# Fitting a minibinder to a PIN-like domain

The target is a PIN-like domain-containing protein from Roseibacillus persicicus, and the sequence here may cover just one domain of it. Its binding site is a mostly helical surface, with a hydrophobic middle and charged residues toward either end.

Target sequence: MLKNYVLVDYENVQPLAESLDEVADEQFSVFVFVGNSQNRLSYDFVSSFQRLRGGGEYIKISGNGKNALDFHIACYLGVLAMKDPKAYFHVVSKDTGYDPLLEHLREKTIRVKRVAAIEGIPVVKFRKEISKMNPRQKGEKFLARLRKGNASRPASEQAMRSALRAFYQRQLSDEEFEQVLRFVKNSEFVSIADGKVAYAE

Starting binder, 83 residues: MKKTIKFSLEFEVGGEKYKFNFPFPVSDDDDDDDKEKRNLRLAFVAEFFIELAAKGDKFDEKDLESALKSLNDAFDKEKKKLS

Predicted complex (target, then binder):
Amino acid sequence: MLKNYVLVDYENVQPLAESLDEVADEQFSVFVFVGNSQNRLSYDFVSSFQRLRGGGEYIKISGNGKNALDFHIACYLGVLAMKDPKAYFHVVSKDTGYDPLLEHLREKTIRVKRVAAIEGIPVVKFRKEISKMNPRQKGEKFLARLRKGNASRPASEQAMRSALRAFYQRQLSDEEFEQVLRFVKNSEFVSIADGKVAYAE
Amino acid sequence: MKKTIKFSLEFEVGGEKYKFNFPFPVSDDDDDDDKEKRNLRLAFVAEFFIELAAKGDKFDEKDLESALKSLNDAFDKEKKKLS
Repeated sequence: MLKNYVLVDYENVQPLAESLDEVADEQFSVFVFVGNSQNRLSYDFVSSFQRLRGGGEYIKISGNGKNALDFHIACYLGVLAMKDPKAYFHVVSKDTGYDPLLEHLREKTIRVKRVAAIEGIPVVKFRKEISKMNPRQKGEKFLARLRKGNASRPASEQAMRSALRAFYQRQLSDEEFEQVLRFVKNSEFVSIADGKVAYAE
Repeated sequence: MKKTIKFSLEFEVGGEKYKFNFPFPVSDDDDDDDKEKRNLRLAFVAEFFIELAAKGDKFDEKDLESALKSLNDAFDKEKKKLS
């Protein structure tokens, strides 16, 4: 699973604590760039920040010049992209002035984009979409896919597990994954014996 | 009308000299100069740290400030050649 670096321009966008909870697992590393004049963070924000399991850092801007914050973001993008060249980088800001920088970096094959809010990060959006379904509904959606895709039907239990992981972009927890898989295995459409998978009709 | 100018900038970090060359689009509109300078500086900062990270070099923040000042001066100089 590829790492997602979240670089928050806190002068421009002050995410809610709930937004940080959306990027709290190990696949995210969060950097919050705090301007020189910003002296307050809410208790709820700090509490959510402390729960970031993938890593979190406040970058307090100590320089006196204008635009010091965006220069620090550019610095971190350069350094982190060299450390982790296959990662995704998300600049959280409504300031479109970053876009020429990001276009330049993409020409160098760096996977970077700007989003106006944490909720705009593609994997975060996908998680919200699938969170509207319970495990039964997730299983039914996967089974509907299998009914249509004759050539792509897994023939073994291991291939079925891999297909289910990929279908949900590896965003299901191990616990929920097993719950969804249980619904798939218990359906009338799928039968599994000796590690082999057979389909009704 | 957009035009592209070529920057060749030399600067020094920790006693080491660096040279960057890159094309940069500019506008005929004088009102865009501050935005263009910001865009150029951001691209330069990212390139600067990409090169330092690739080489494992250290830097002094004063070196970056000096390089950014030189970049601004180079931009103004090259922009005058277009007028």

All structures and binding changes here are computed predictions, unconfirmed by measurement.

The binder's first helix lies across target Phe71, Ala74, Cys75 and Leu101. It reaches target Asp70 and Asp95 at one end, and Met82, His104 and Lys108 at the other. Each mutant is built from and compared with the parent sequence, the best design so far. Mutations are always in the binder, and the residues they touch are the target's.

## The first helix and its flanks

The opening mutant is Ala53Ile + Ala54Arg + Leu68Asp. Ala53 rests on target Met82, Ala54 grazes it, and Leu68 meets Phe71. The combination is predicted to be harmful, and no reliable binding pose emerges. Placing a charge beside Phe71 may be costly, though any of the three mutations could be responsible.

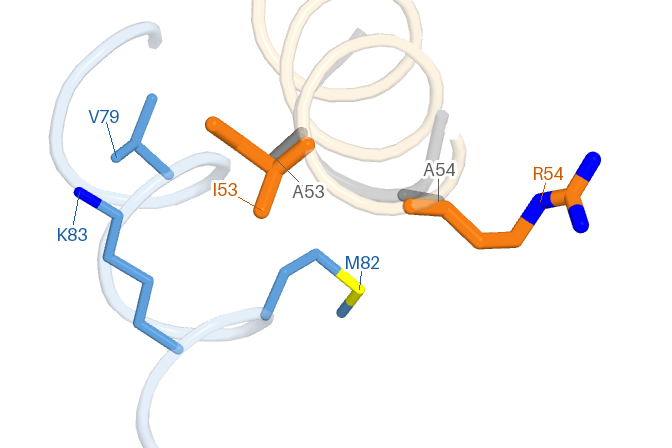
Ala53Ile and Ala54Arg near target Val79, Met82 and Lys83, with old side chains gray, new ones orange and target residues blue. Here and below, any dashes link polar atoms that lie close in one sampled model; only those that persist from model to model count as bonds in the text.

Ala43Ile enlarges a side chain that touches only target His104. This is predicted to be helpful, and the mutant becomes the parent sequence. Ile43 also reaches Leu101, probably burying hydrophobic surface that alanine leaves uncovered. On the binder's second helix, Glu65 gains a hydrogen bond to target His72, and Leu68 gains contacts with His72 and Cys75.

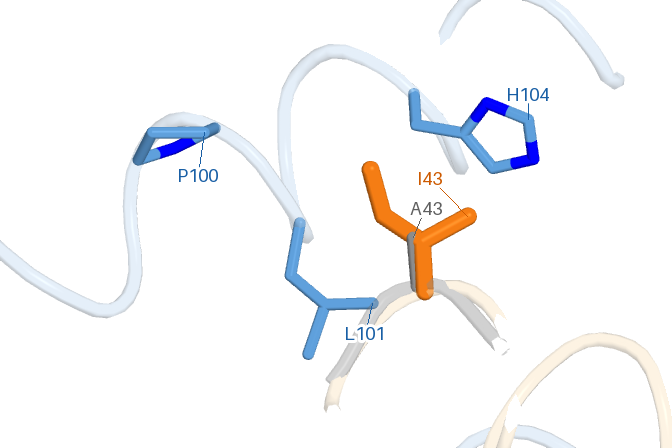
Ala43Ile beside target Pro100, Leu101 and His104.

Next comes Ile43Gln + Glu47His + Glu61Met. Ile43 covers target Leu101 and His104, Glu47 hydrogen-bonds to His104 and pairs with Lys108, and Glu61 brushes Ile59 and Tyr76. The predicted effect is harmful. Gln43 keeps both partners and Met61 settles on Tyr76, while His47 retains the hydrogen bond without the salt bridge. The missing charge pair and a more polar position 43 are both plausible costs.

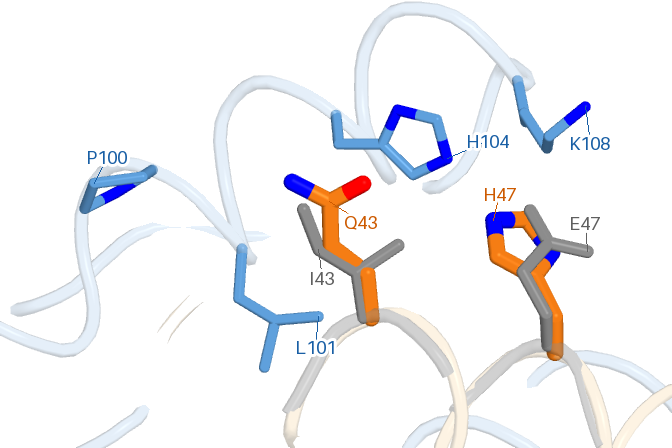
Ile43Gln and Glu47His with target Leu101, His104 and Lys108.

Ile43His + Val45Trp + Ala53Phe puts rings at three sites: Ile43 on target Leu101 and His104, Val45 on Phe71, Ala74 and Cys75, and Ala53 on Met82. It is predicted to be very harmful. The binder has no dependable placement, perhaps because the added bulk holds the helix off the surface.

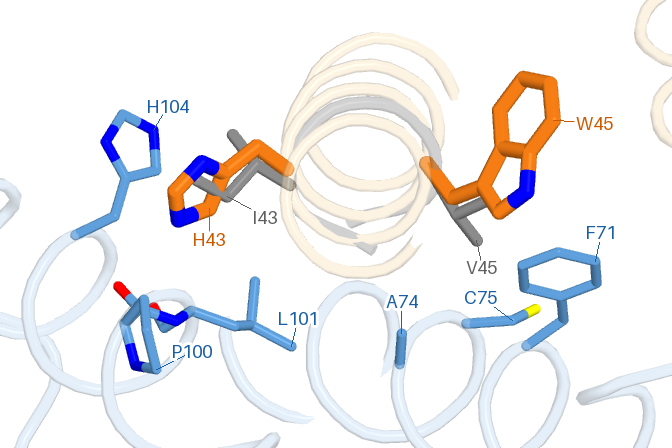
Ile43His and Val45Trp with target Phe71, Ala74, Cys75, Leu101 and His104.

In Asn39Gln + Ile43Lys + Leu64Val, Ile43 changes alongside Asn39, which touches target Pro100, and Leu64, which touches Cys75 and Tyr76. The prediction is a harmful change. Gln39 stays on Pro100, but Lys43 loses Leu101 and Val64 has no lasting contact. The second-helix contacts that came with Ala43Ile vanish, although binder Phe59 picks up Cys75. Reduced hydrophobic packing is a likely cause.

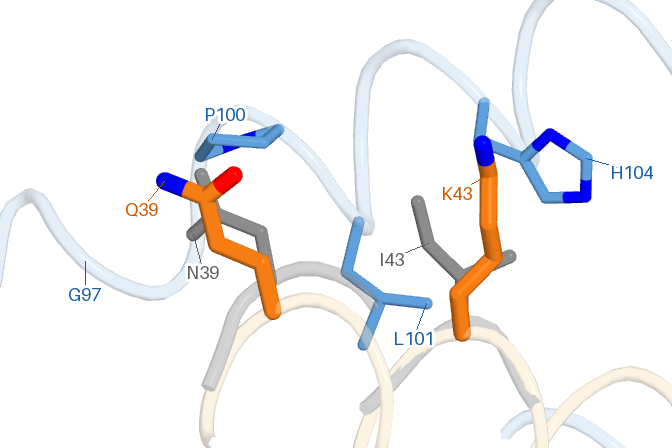
Ile43Lys and Asn39Gln near target Pro100, Leu101 and His104.

## The acidic patch and Phe71

Arg38Tyr + Ala46Gly + Glu47Tyr alters both ends and the middle. Arg38 forms salt bridges with target Asp70 and Asp95, Ala46 sits on Ala74, and Glu47 engages His104 and Lys108. This set is predicted to be strongly harmful, with no trustworthy pose. Removing charge pairs at both ends could explain it, and glycine may also loosen the helix.

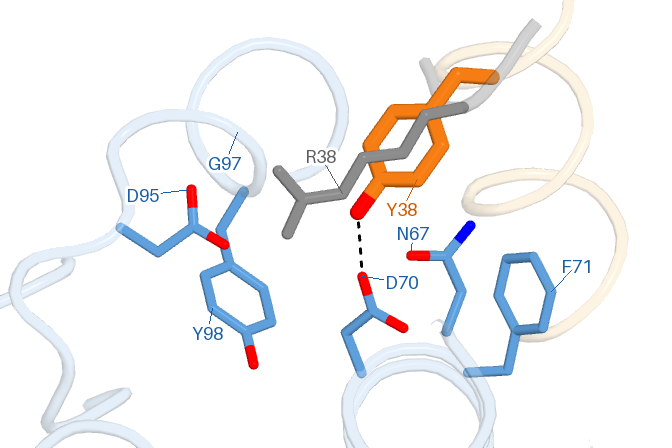
Arg38Tyr among target Asn67, Asp70, Asp95 and Gly97.

Arg41Lys swaps a residue lying against target Phe71. The swap is predicted to be harmless, with no clear gain, so the parent sequence stays. Lysine touches the same ring, suggesting that either long side chain can serve.

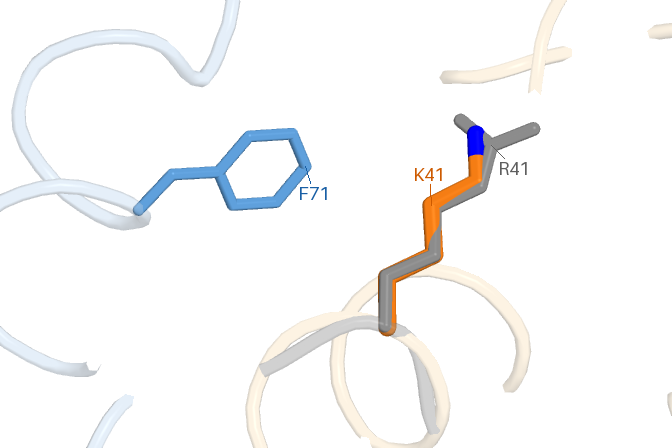
Arg41Lys next to target Phe71.

## The second helix and the middle of the site

Ile50Val + Glu65Gln + Phe75Leu spans both helices. Ile50 contacts target Gly78, Met82 and Lys108, Glu65 hydrogen-bonds to His72, and binder Phe75 meets Phe71. The computed effect is very harmful. Val50 falls short of Lys108, neither Gln65 nor Leu75 holds a contact, and binder Leu68 loses Cys75. Several small losses may add up.

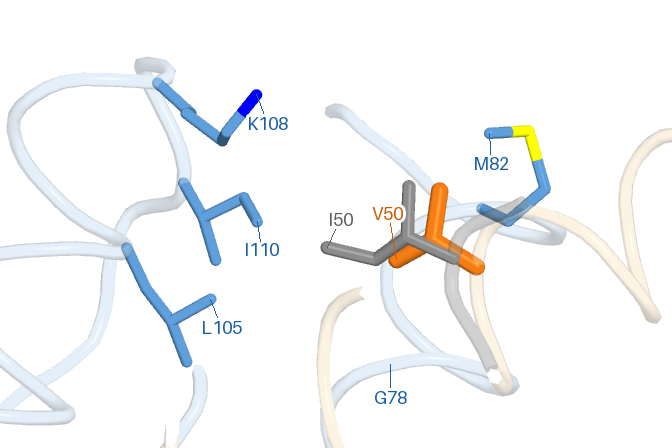
Ile50Val with target Gly78, Met82 and Lys108.

Ile43Val + Glu65Arg + Asn72Leu changes residues that touch target Leu101 and His104, His72, and Phe71, respectively. Predicted to be harmless but no better, it is not carried forward. Val43 and Leu72 keep the old partners, while Arg65 hydrogen-bonds to the backbone of target Lys60 instead. A smaller branched hydrophobe seems acceptable at 43, at least in this company.

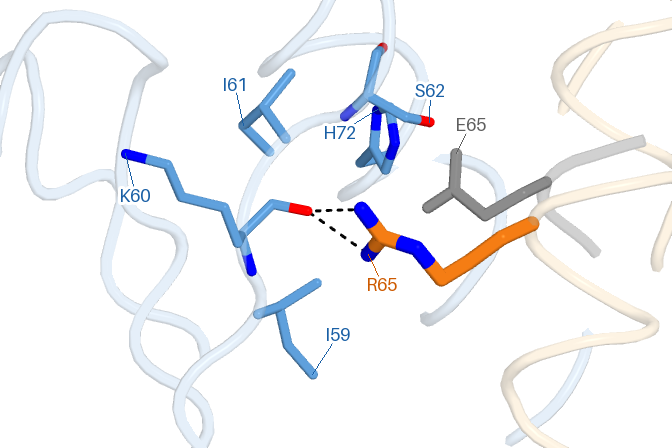
Glu65Arg near target Lys60 and His72.

Leu42Trp + Ala46Ile + Asn72Val reaches into the center, where Leu42 lies on target Asp70, Phe71 and Leu101, Ala46 on Ala74, and Asn72 on Phe71. Together the mutations are predicted to be very harmful. No convincing pose is available to inspect, but there may be too little room for larger residues at 42 and 46.

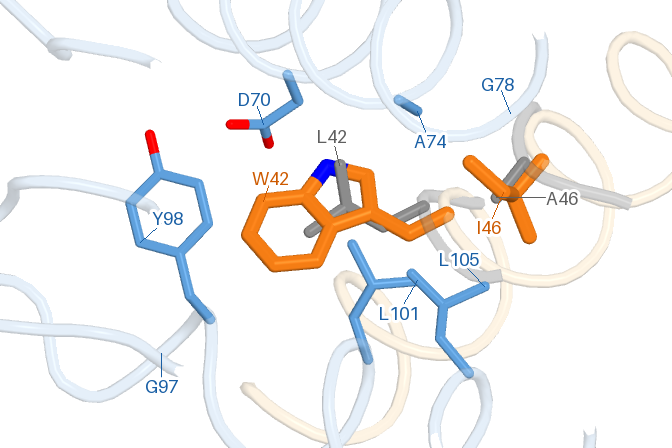
Leu42Trp and Ala46Ile facing target Asp70, Ala74 and Leu101.

## The edges at Met82 and Pro100

In Asp34Ala + Ile50Tyr + Leu52Met, the original Asp34 pairs with target Lys66, Ile50 touches Gly78, Met82 and Lys108, and Leu52 has no regular partner. The mutant is predicted to be helpful, and all three mutations enter the parent sequence.

Tyr50 covers target Gly78, Ala81 and Met82, while Ala34 and Met52 make no lasting contact. Binder Leu42 gains Ala74, Ala53 gains Val79, and Ala54 gains Met82. In exchange, binder Arg41 and Leu42 leave Phe71, and Glu65 loses its hydrogen bond. Glycine has no side chain, so Gly78 may offer room for a flat ring, although the tyrosine is never tested alone.

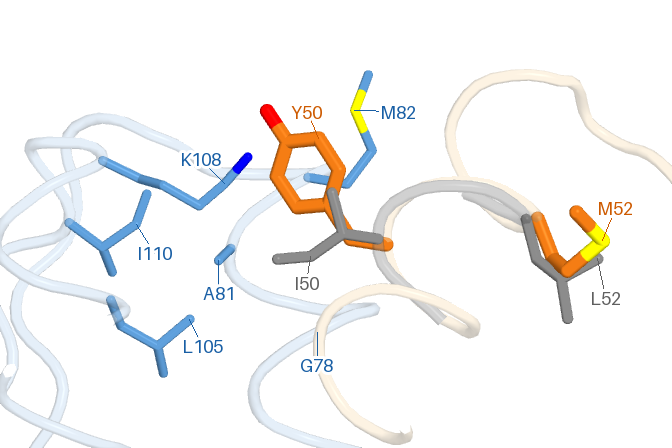
Ile50Tyr and Leu52Met with target Gly78, Ala81 and Met82.

Asn39Gly removes the side chain resting on target Pro100. This single mutation is predicted to be strongly harmful. Gly39 only skims Gly97, Pro100 and Leu101, the binder shifts, and its Glu47 loses packing against Lys108. Asparagine probably helps seat the helix, which glycine may also make more flexible.

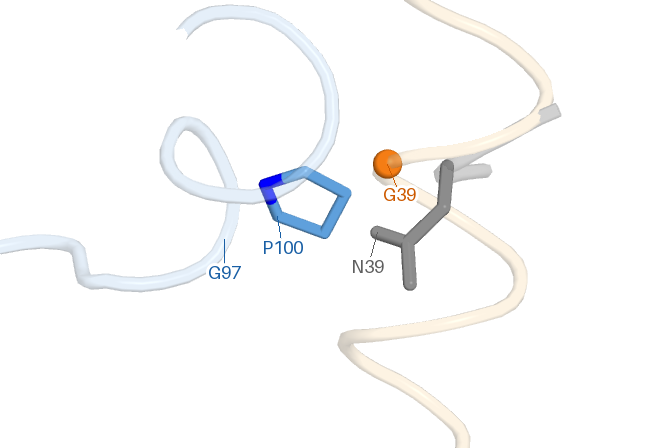
Asn39Gly beside target Gly97 and Pro100.

Ala53Pro + Asp57Val + Glu61Met replaces Ala53, now on target Val79 and Met82, and two acidic residues without regular partners. The predicted result is helpful, making this the parent sequence. Pro53 touches only Met82, and Val57 and Met61 hold no contact. Binder Arg41 regains Phe71, while Tyr50 adds Lys108 and Ile110. Proline usually disturbs helices, but near this helix's end it might adjust the fit. The mutated residues' own contacts do not explain the gain.

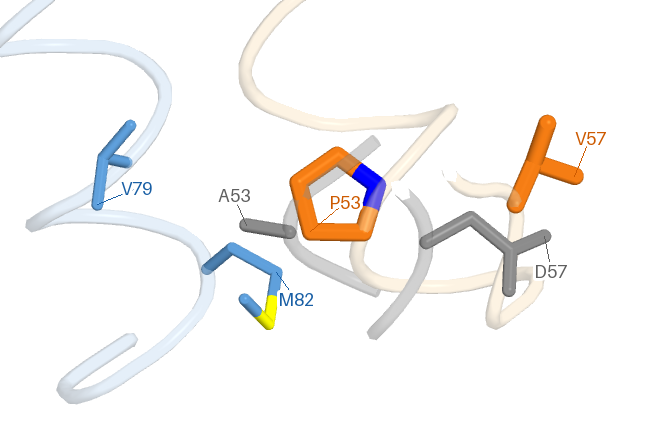
Ala53Pro and Asp57Val with target Val79 and Met82.

## Around Cys75, Val79 and His104

Val45Ile adds one carbon to a residue nestled against target Phe71, Ala74 and Cys75. It is predicted to be very harmful. Ile45 keeps those neighbors, but binder Leu42 loses Ala74 and Leu68 loses Phe71. The space seems so tight that a little extra volume displaces nearby contacts.

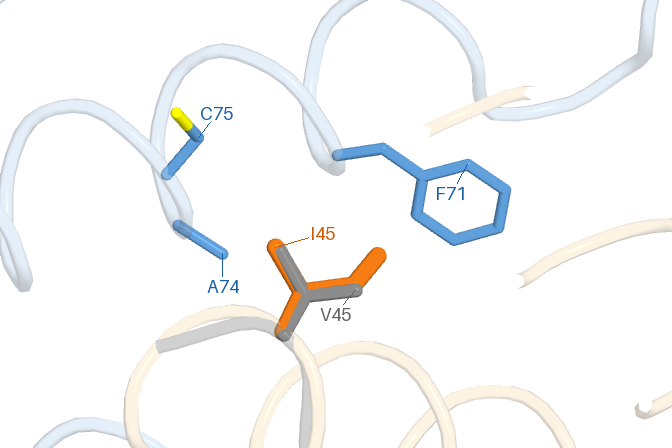
Val45Ile against target Phe71, Ala74 and Cys75.

Val45Ile + Pro53Ala + Ser70Leu combines that mutation with changes to Pro53, on target Met82, and binder Ser70, which lacks a regular partner. This mutant is predicted to be harmful. Ile45 keeps its neighbors, Ala53 adds Val79, and Leu70 finds no partner. Binder Leu42 regains Phe71, but Phe22 loses His104, Tyr50 loses Ile110, and Glu51 loses its salt bridge to Lys108. Crowding at 45 may again contribute.

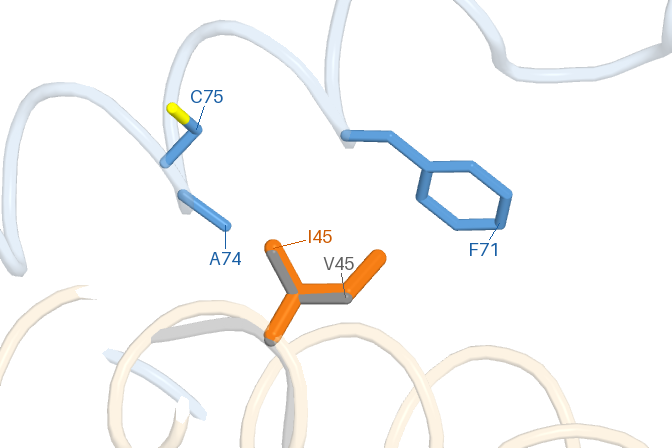
Val45Ile in the triple mutant, with target Phe71, Ala74 and Cys75.

Phe22Lys + Pro53Ala + Asp63Gln changes a strand residue touching target His104, the proline on Met82, and an aspartate with no lasting contact. A harmful effect is predicted. Lys22 still meets His104, Ala53 adds Val79, and Gln63 stays unengaged, but binder Leu42 loses Ala74 and Tyr50 loses Lys108 and Ile110. Both mutants that restore Ala53 separate Tyr50 from Ile110, hinting that proline helps position the ring.

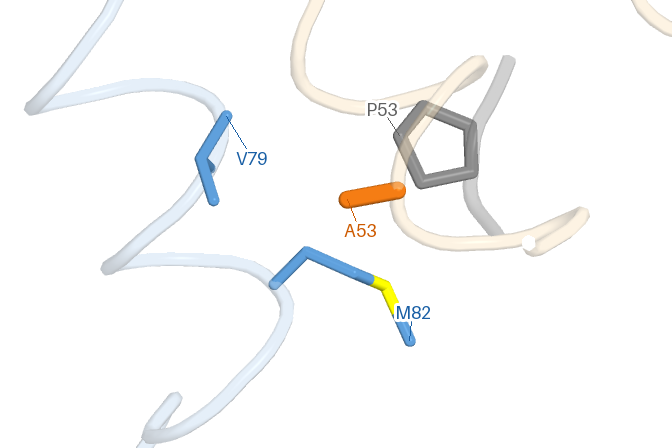
Pro53Ala beside target Val79 and Met82.

## What this target wants from a binder

The best design carries Asp34Ala + Ala43Ile + Ile50Tyr + Leu52Met + Ala53Pro + Asp57Val + Glu61Met. It is predicted to be far better than the start, with a confidently modelled interface.

Final sequence: MKKTIKFSLEFEVGGEKYKFNFPFPVSDDDDDDAKEKRNLRLIFVAEFFYEMPAKGVKFDMKDLESALKSLNDAFDKEKKKLS

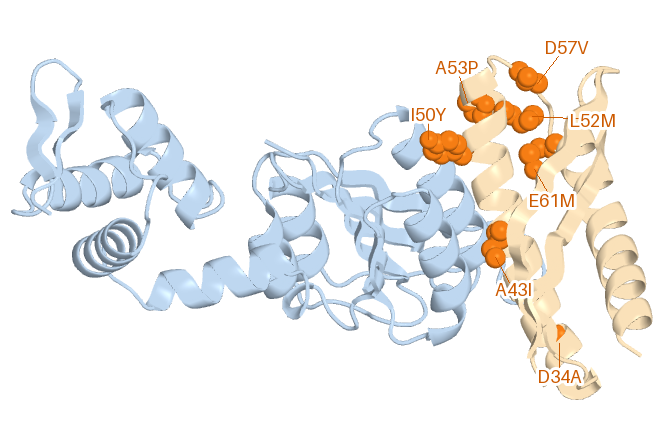
The final complex, with the target pale blue, the binder pale orange and side chains that differ from the start as orange spheres.

The predictions favor a helix with a closely fitted hydrophobic face: Leu42, Val45, Ala46 and Phe49 over target Ala74, Cys75, Val79 and Leu101. The clearest single gain is a branched hydrophobe at 43, reaching Leu101 and His104. Tyr50 over Gly78 and Pro53 beside Met82 also appear favorable, though each arrives with other mutations.

Around that face, the favored designs keep binder Arg38 on target Asp70 and Asp95, Glu47 on His104 and Lys108, and Asn39 on Pro100. Second-helix leucines and arginine or lysine at 41 cover target Phe71. The predictions argue most directly against glycine at 39 and extra bulk at 45. With less certainty, they also discourage polar residues at 43, larger ones at 42 and 46, and removing the salt bridges made by Arg38 and Glu47.